Antibody Fv variants against a putative transcriptional regulator

An asparagine in a short loop between two helices marked the centre of the binding site on the target, a putative transcriptional regulator from the Terrabacteria group. The starting antibody Fv met this loop with its light chain and the preceding helix mainly with its heavy chain. All structures and binding effects were computed, not measured.

Target sequence: MNSKLYNKIGLKIKIERVKRNISQEKLAELADLSRPTIGAIERGQKSPTFNTLEAIADAFGMTVQELCNFDNI

Starting Fv: VH: EVQLVQSGAEVKKPGSSVKVSCKASGGSLSNYAVSWVRQAPGQGLEWMGGIFPKYDVANYAQKFQGRVTITADESTSTAYMELSSLRSEDTAVYYCARVDMEDGVLDIWGQGTLVTVSS VL: NFMLTQPHSVSESPGKTVTISCTRSSGSIRLADVYWYQQRPGSAPTTVIYRNTFRPSGVPDRFSGSIDSSSNSASLTISGLKTEDEADYYCQSTDIPRQERVFGGGTKLTVL

Modelled complex:
Amino acid sequence: MNSKLYNKIGLKIKIERVKRNISQEKLAELADLSRPTIGAIERGQKSPTFNTLEAIADAFGMTVQELCNFDNI
Amino acid sequence: EVQLVQSGAEVKKPGSSVKVSCKASGGSLSNYAVSWVRQAPGQGLEWMGGIFPKYDVANYAQKFQGRVTITADESTSTAYMELSSLRSEDTAVYYCARVDMEDGVLDIWGQGTLVTVSS
Amino acid sequence: NFMLTQPHSVSESPGKTVTISCTRSSGSIRLADVYWYQQRPGSAPTTVIYRNTFRPSGVPDRFSGSIDSSSNSASLTISGLKTEDEADYYCQSTDIPRQERVFGGGTKLTVL
């Protein structure tokens, strides 16, 4: 997998989470994921599935398209 | 020890703009966000918006969208908040606060800047 | 899109315990983390509780935070009250879709 893409989506998720003032644990709870999974995704160490992206986007009140928009970073 | 030092008090006329600065002393704003919170006399705290200086990404409370601009200069470790089209109800103390990126804590607050809007 | 309601004032004697409530008007209190701030007169606020229950370094363990889903509220509890605890206290949560920090109206604590 292209580590550059993993790093981009991971950073986007981290920025959107911090904008919303929530912890990795709270995001994991809202997305029905584990905290280690959120951590690994944010560090670019794990590729999120489409289902995982949808769950994270829903937790933020975003679309998957908006979440995958890296032009601002 | 890191401190946030804000610019001095200002008196403004309605319809004008004010720009408040917030400089990190003894440290850096890299890897932090900066939040802006105001407090009208005798009133509670109100969040205005914030910025990630490293990425130059800002967000705003809907109430202030279109009137507030938040910027940062990472090289000087300084954040700025500019509020335009001032009204008398904008009279308040304006605080900046540093946001810890891991837990969202406003861990260091500036001393506050009084902005008085009077005719 | 929600409000956090706090009592306007509370008072209690030194050595006693006080609890300050913070009730969320719509959506679950569990949707976002809750933070508590202390503001003494003439001073900037300081954080006393973050992420519902944790204390920053330097905050005495007589300060505690809790969440009650049944009343849809958060609480700040201060035991062993001291006169230096006299201050305004604010809760804060987040409107997640709007990316907005939402403060409660504040509670003036008087220590008699």

Residues were numbered sequentially along each chain. Each design was compared with the parent sequence, the best design up to that point.

1. Light-chain Q99M, in CDR-L3, was predicted to be tolerated, and the parent sequence was kept. Methionine lay against target Lys19 and Arg20 as glutamine had, suggesting that this contact did not need the amide.

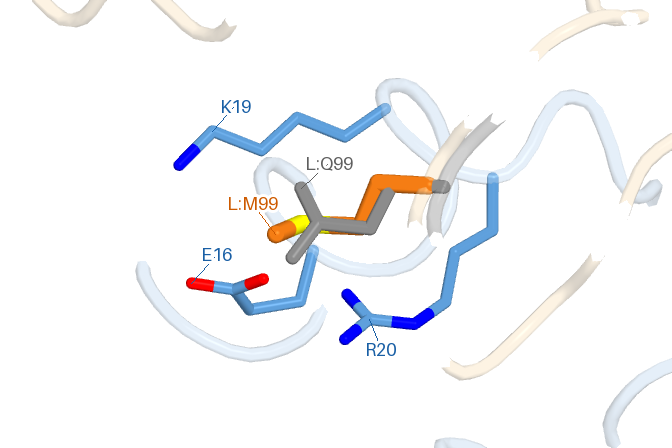
Light-chain Q99M near target Lys19 and Arg20, with the old side chain gray, the new one orange and target residues blue. The close-ups each come from a single predicted structure, whose polar contacts are dashed; the text follows the consensus of the predictions, so the two can differ.

2. Light-chain R30Y, in CDR-L1, left predicted binding about the same and was not retained. The hydrogen bond to target Lys26 persisted, being made by the binder's backbone. Tyrosine also touched and hydrogen-bonded to target Glu29, without evident benefit.

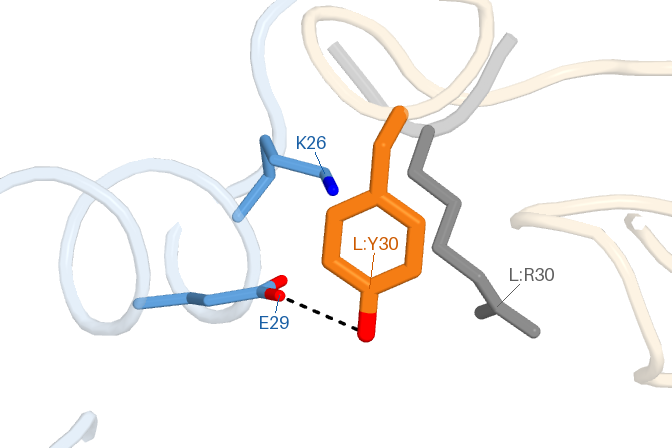
Light-chain R30Y with target Lys26 and Glu29.

3. With light-chain P97K, predicted affinity held steady and the parent sequence stood. Proline had only grazed target Arg20 and Phe60, and lysine scarcely reached target Gly61, consistent with a peripheral position in CDR-L3.

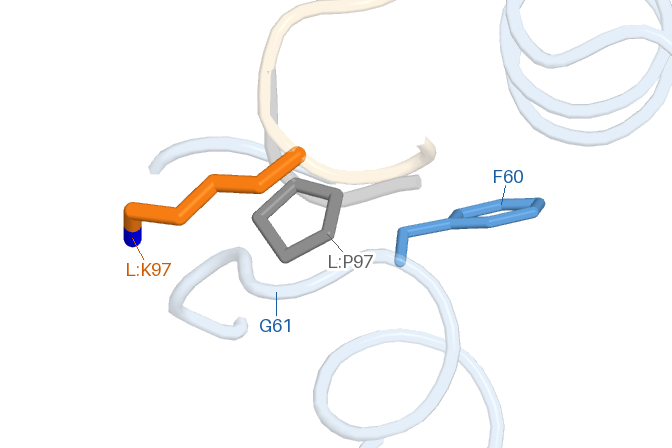
Light-chain P97K beside target Phe60 and Gly61.

4. Heavy-chain F52Y/light-chain D33G was predicted to weaken binding greatly and was discarded. In the parent sequence, heavy-chain Phe52 rested on target Val18 and Lys19, while light-chain Asp33 hydrogen-bonded to the backbone of target Ser23 and contacted Lys26. The variant could not be placed reliably on the target, so its contacts offered no explanation.

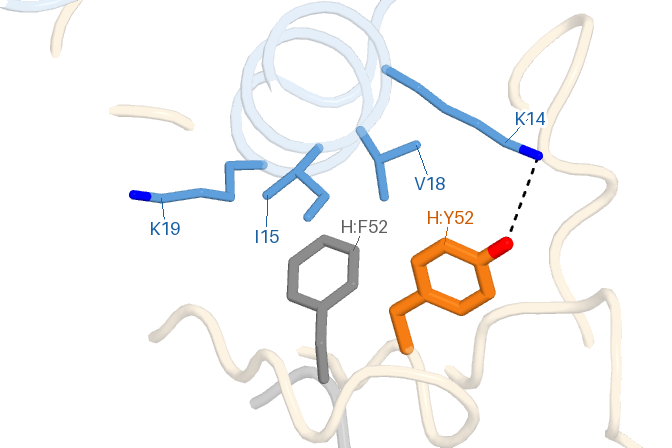
Heavy-chain F52Y with target Lys14, Ile15, Val18 and Lys19.

5. Heavy-chain M101Y/light-chain R30P made little difference to predicted binding and was not adopted. In CDR-H3, tyrosine kept methionine's contact with target Val18, reached Lys14 and bonded through its backbone to Arg17. Proline preserved the backbone hydrogen bond to target Lys26, again suggesting that the side chain at light-chain position 30 mattered little.

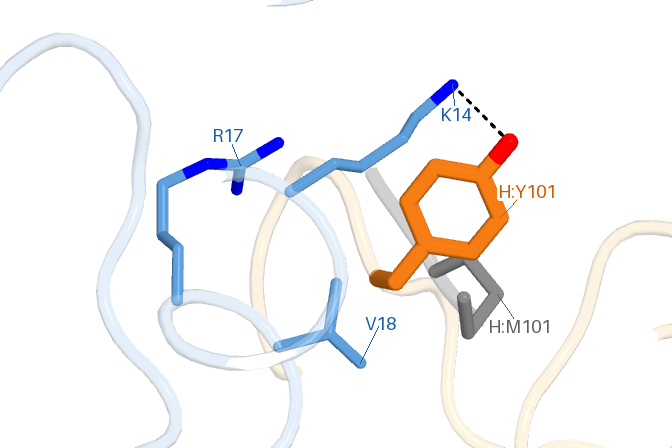
Heavy-chain M101Y near target Lys14, Arg17 and Val18.

6. Heavy-chain F52Y alone was predicted to strengthen binding and entered the parent sequence. The CDR-H2 ring stayed against target Val18 and Lys19 and gained a hydrogen bond to the Lys19 backbone. This plausibly outweighed a bond lost between light-chain Thr94 and the backbone of target Arg20. The result implicated light-chain D33G in design 4, where glycine had no side chain to offer target Ser23.

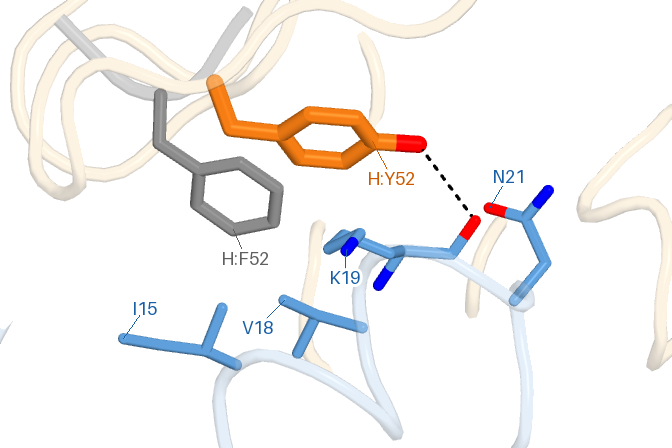
Heavy-chain F52Y with target Ile15, Val18, Lys19 and Asn21.

7. Light-chain Q99Y made predicted binding much weaker and was rejected. Glutamine had contacted target Arg20, and tyrosine reached both Lys19 and Arg20, so the contacts did not explain the drop. Given the earlier tolerance of methionine, a flexible side chain may have suited this position better than a bulky ring.

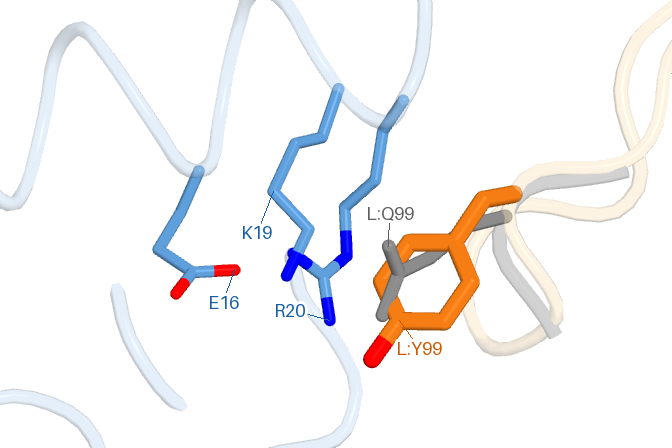
Light-chain Q99Y beside target Glu16, Lys19 and Arg20.

8. Heavy-chain G104M was predicted to boost binding and was carried forward. Glycine had hardly reached target Asn21, whereas methionine extended from CDR-H3 across Val18, Asn21 and Ile22. Covering this partly hydrophobic junction of helix and loop probably supplied the gain. Other contacts also shifted: heavy-chain Tyr52 and Val57 met target Ile15, while light-chain Arg51 lost a salt bridge to target Glu25.

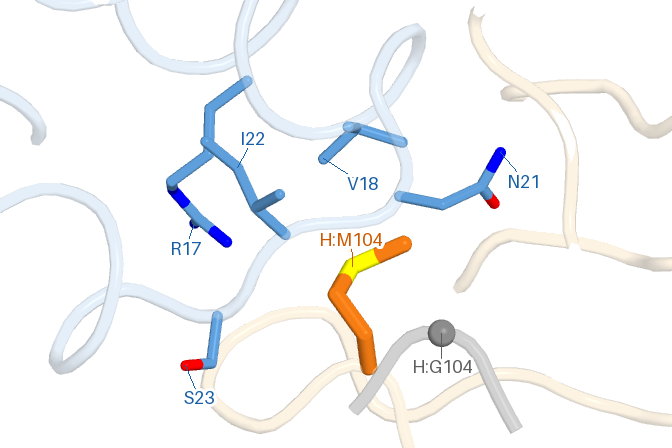
Heavy-chain G104M with target Val18, Asn21 and Ile22.

9. Heavy-chain N59Q/light-chain I96L was predicted to be neutral, leaving the parent sequence in place. Glutamine lost asparagine's hydrogen bond to the backbone of target Lys19, and leucine only brushed target Ile22, where isoleucine had sat closely. Neither original contact appeared essential.

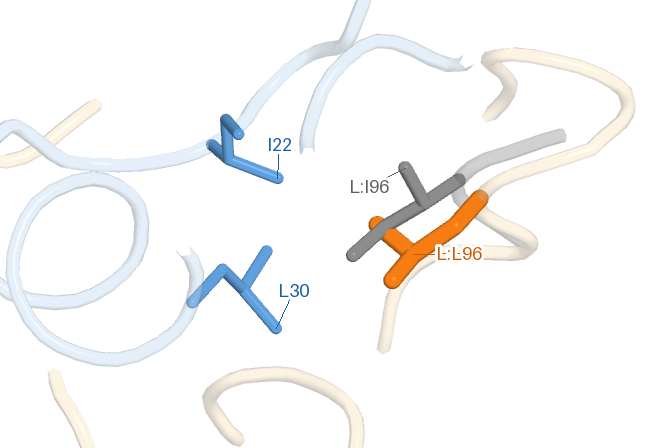
Light-chain I96L near target Ile22 and Leu30.

10. With light-chain R51N/R101Y, predicted affinity fell, and both edits were dropped. In CDR-L2, the shorter asparagine gave up arginine's packing against target Ser23 and Glu25, although it also removed a positive charge near target Arg35. Tyrosine at position 101 maintained the contact and hydrogen bond with target Asn21. The lost packing was a possible cause, but neither edit was tested alone.

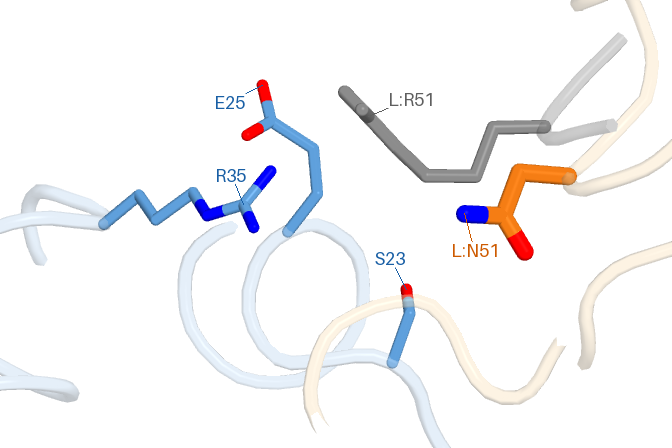
Light-chain R51N with target Ser23, Glu25 and Arg35.

11. Heavy-chain M101W was predicted to diminish binding and was not kept. Tryptophan preserved the contacts with target Arg17 and Val18 and added Lys14. However, heavy-chain Tyr52 lost contact with target Ile15, and light-chain Thr94 lost its hydrogen bond to the backbone of target Asn21. The large indole may have disturbed the surrounding fit.

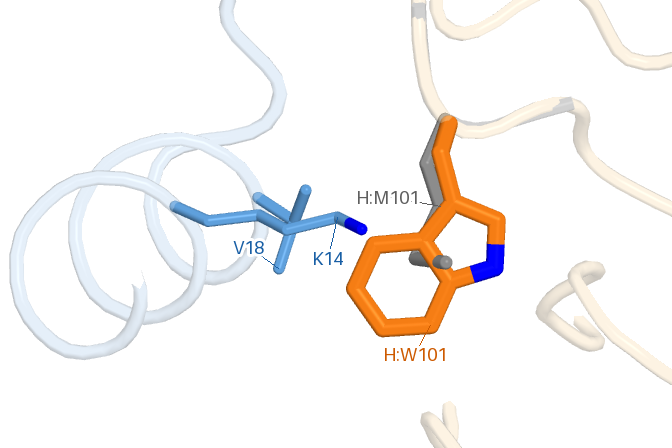
Heavy-chain M101W beside target Lys14 and Val18.

12. Heavy-chain M101L left predicted affinity essentially level, and the parent sequence remained. Leucine reached the same target residues as tryptophan, and the same light-chain Thr94 bond disappeared. That bond was therefore an unlikely explanation for design 11, leaving bulk the more plausible one.

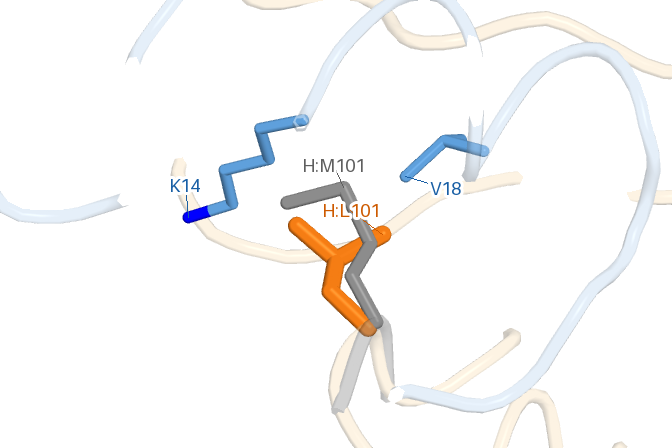
Heavy-chain M101L beside target Lys14 and Val18.

13. Heavy-chain D103S/light-chain T94H was predicted to be damaging and was set aside. Serine removed aspartate's salt bridge to target Arg35, while histidine reproduced threonine's contacts with target Asn21. Either the lost charge pairing or a larger residue beside the loop could have been responsible.

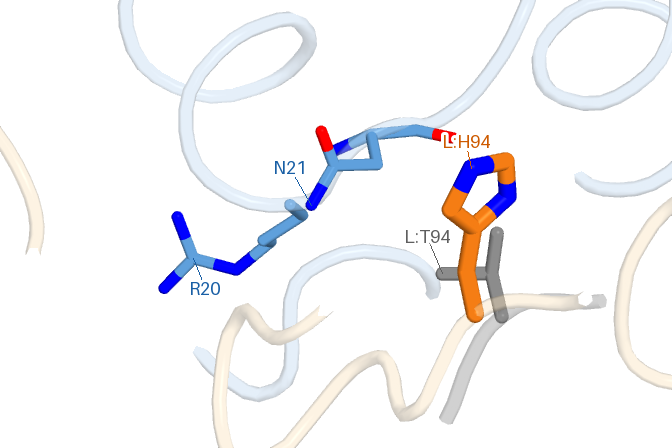
Light-chain T94H with target Arg20 and Asn21.

14. Heavy-chain Y52I/light-chain T94A raised predicted affinity and became the parent sequence. Isoleucine gave up tyrosine's contact with target Lys14 but stayed on Ile15 and Val18, an aliphatic surface suited to its branched side chain. Alanine still touched target Asn21, without threonine's hydrogen bond. Smaller residues may have fitted more easily, but no new contact explained the gain, and neither edit could be credited separately.

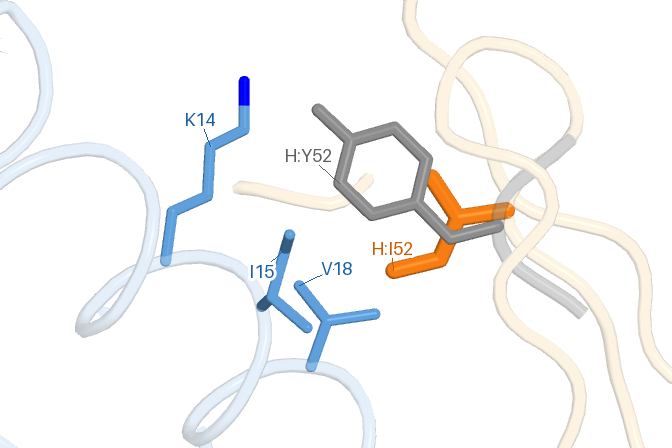
Heavy-chain Y52I near target Lys14, Ile15 and Val18.

15. Light-chain R51Q/I96M was predicted to be tolerated but was not carried forward. Glutamine exchanged packing against target Ser23 and Glu25 for a hydrogen bond to Ser23. Methionine kept isoleucine's contacts with target Arg20 and Ile22 and extended to Leu30, while light-chain Asp33 gained a salt bridge to target Lys26. Gains and losses may have balanced.

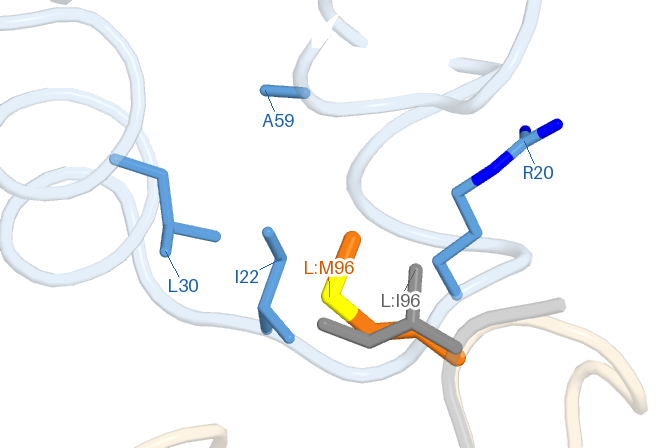
Light-chain I96M with target Arg20, Ile22 and Leu30.

16. After light-chain I96V, predicted binding was much the same, and the parent sequence was retained. The shorter valine held target Arg20 but lost Ile22, further evidence that this position accepted varied aliphatic side chains.

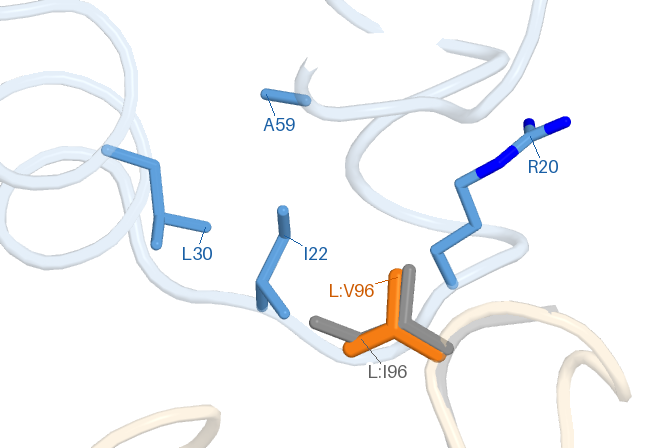
Light-chain I96V with target Arg20, Ile22 and Leu30.

17. Light-chain A32S/R101L had no appreciable effect on predicted affinity and was not adopted. Serine, like alanine, only skimmed target Lys26. Leucine stayed against target Asn21 without arginine's hydrogen bond, suggesting that packing could suffice there.

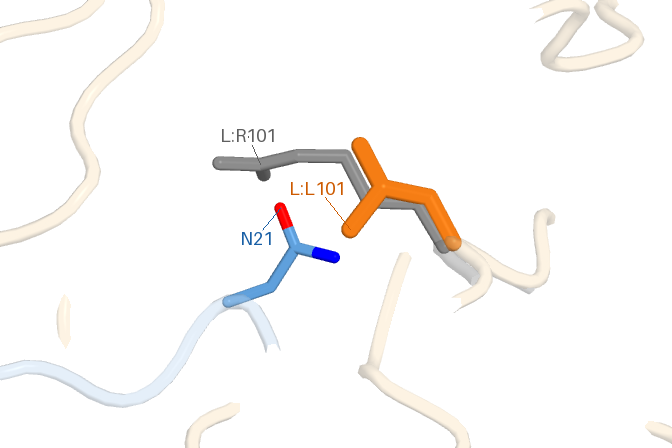
Light-chain R101L beside target Asn21.

Design 14 was the best overall. It differed from the start by heavy-chain F52I/G104M and light-chain T94A, its interface was modelled with confidence, and its predicted binding was far stronger.

Final Fv: VH: EVQLVQSGAEVKKPGSSVKVSCKASGGSLSNYAVSWVRQAPGQGLEWMGGIIPKYDVANYAQKFQGRVTITADESTSTAYMELSSLRSEDTAVYYCARVDMEDMVLDIWGQGTLVTVSS VL: NFMLTQPHSVSESPGKTVTISCTRSSGSIRLADVYWYQQRPGSAPTTVIYRNTFRPSGVPDRFSGSIDSSSNSASLTISGLKTEDEADYYCQSADIPRQERVFGGGTKLTVL

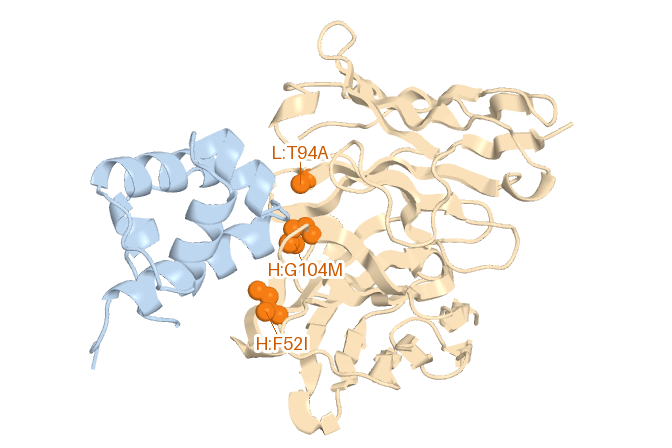
The final complex, with the target pale blue, the binder pale orange and side chains that differ from the start as orange spheres.

The predictions favored hydrophobic coverage of target Ile15, Val18 and Ile22. The best design supplied this with heavy-chain Ile52 and Met104, supported by Tyr55, Val57 and Met101, where leucine or tyrosine also served. Around target Asn21, the favored arrangement had a small alanine at light-chain position 94, tested only together with heavy-chain Ile52, and a packing side chain such as arginine or leucine at light-chain position 101. The polar side of the site appeared to suit acidic residues, with light-chain Asp33 at target Ser23 and Lys26, and heavy-chain Glu102 or Asp103 facing target Arg35.

Light-chain positions 30, 96 and 97 were permissive. The predictions disfavored tyrosine at light-chain position 99, tryptophan at heavy-chain position 101 and, by inference, glycine at light-chain position 33, as well as the pairs light-chain R51N/R101Y and heavy-chain D103S/light-chain T94H. Added bulk was predicted to help where a glycine had left target surface uncovered, whereas extra contacts elsewhere often brought no benefit.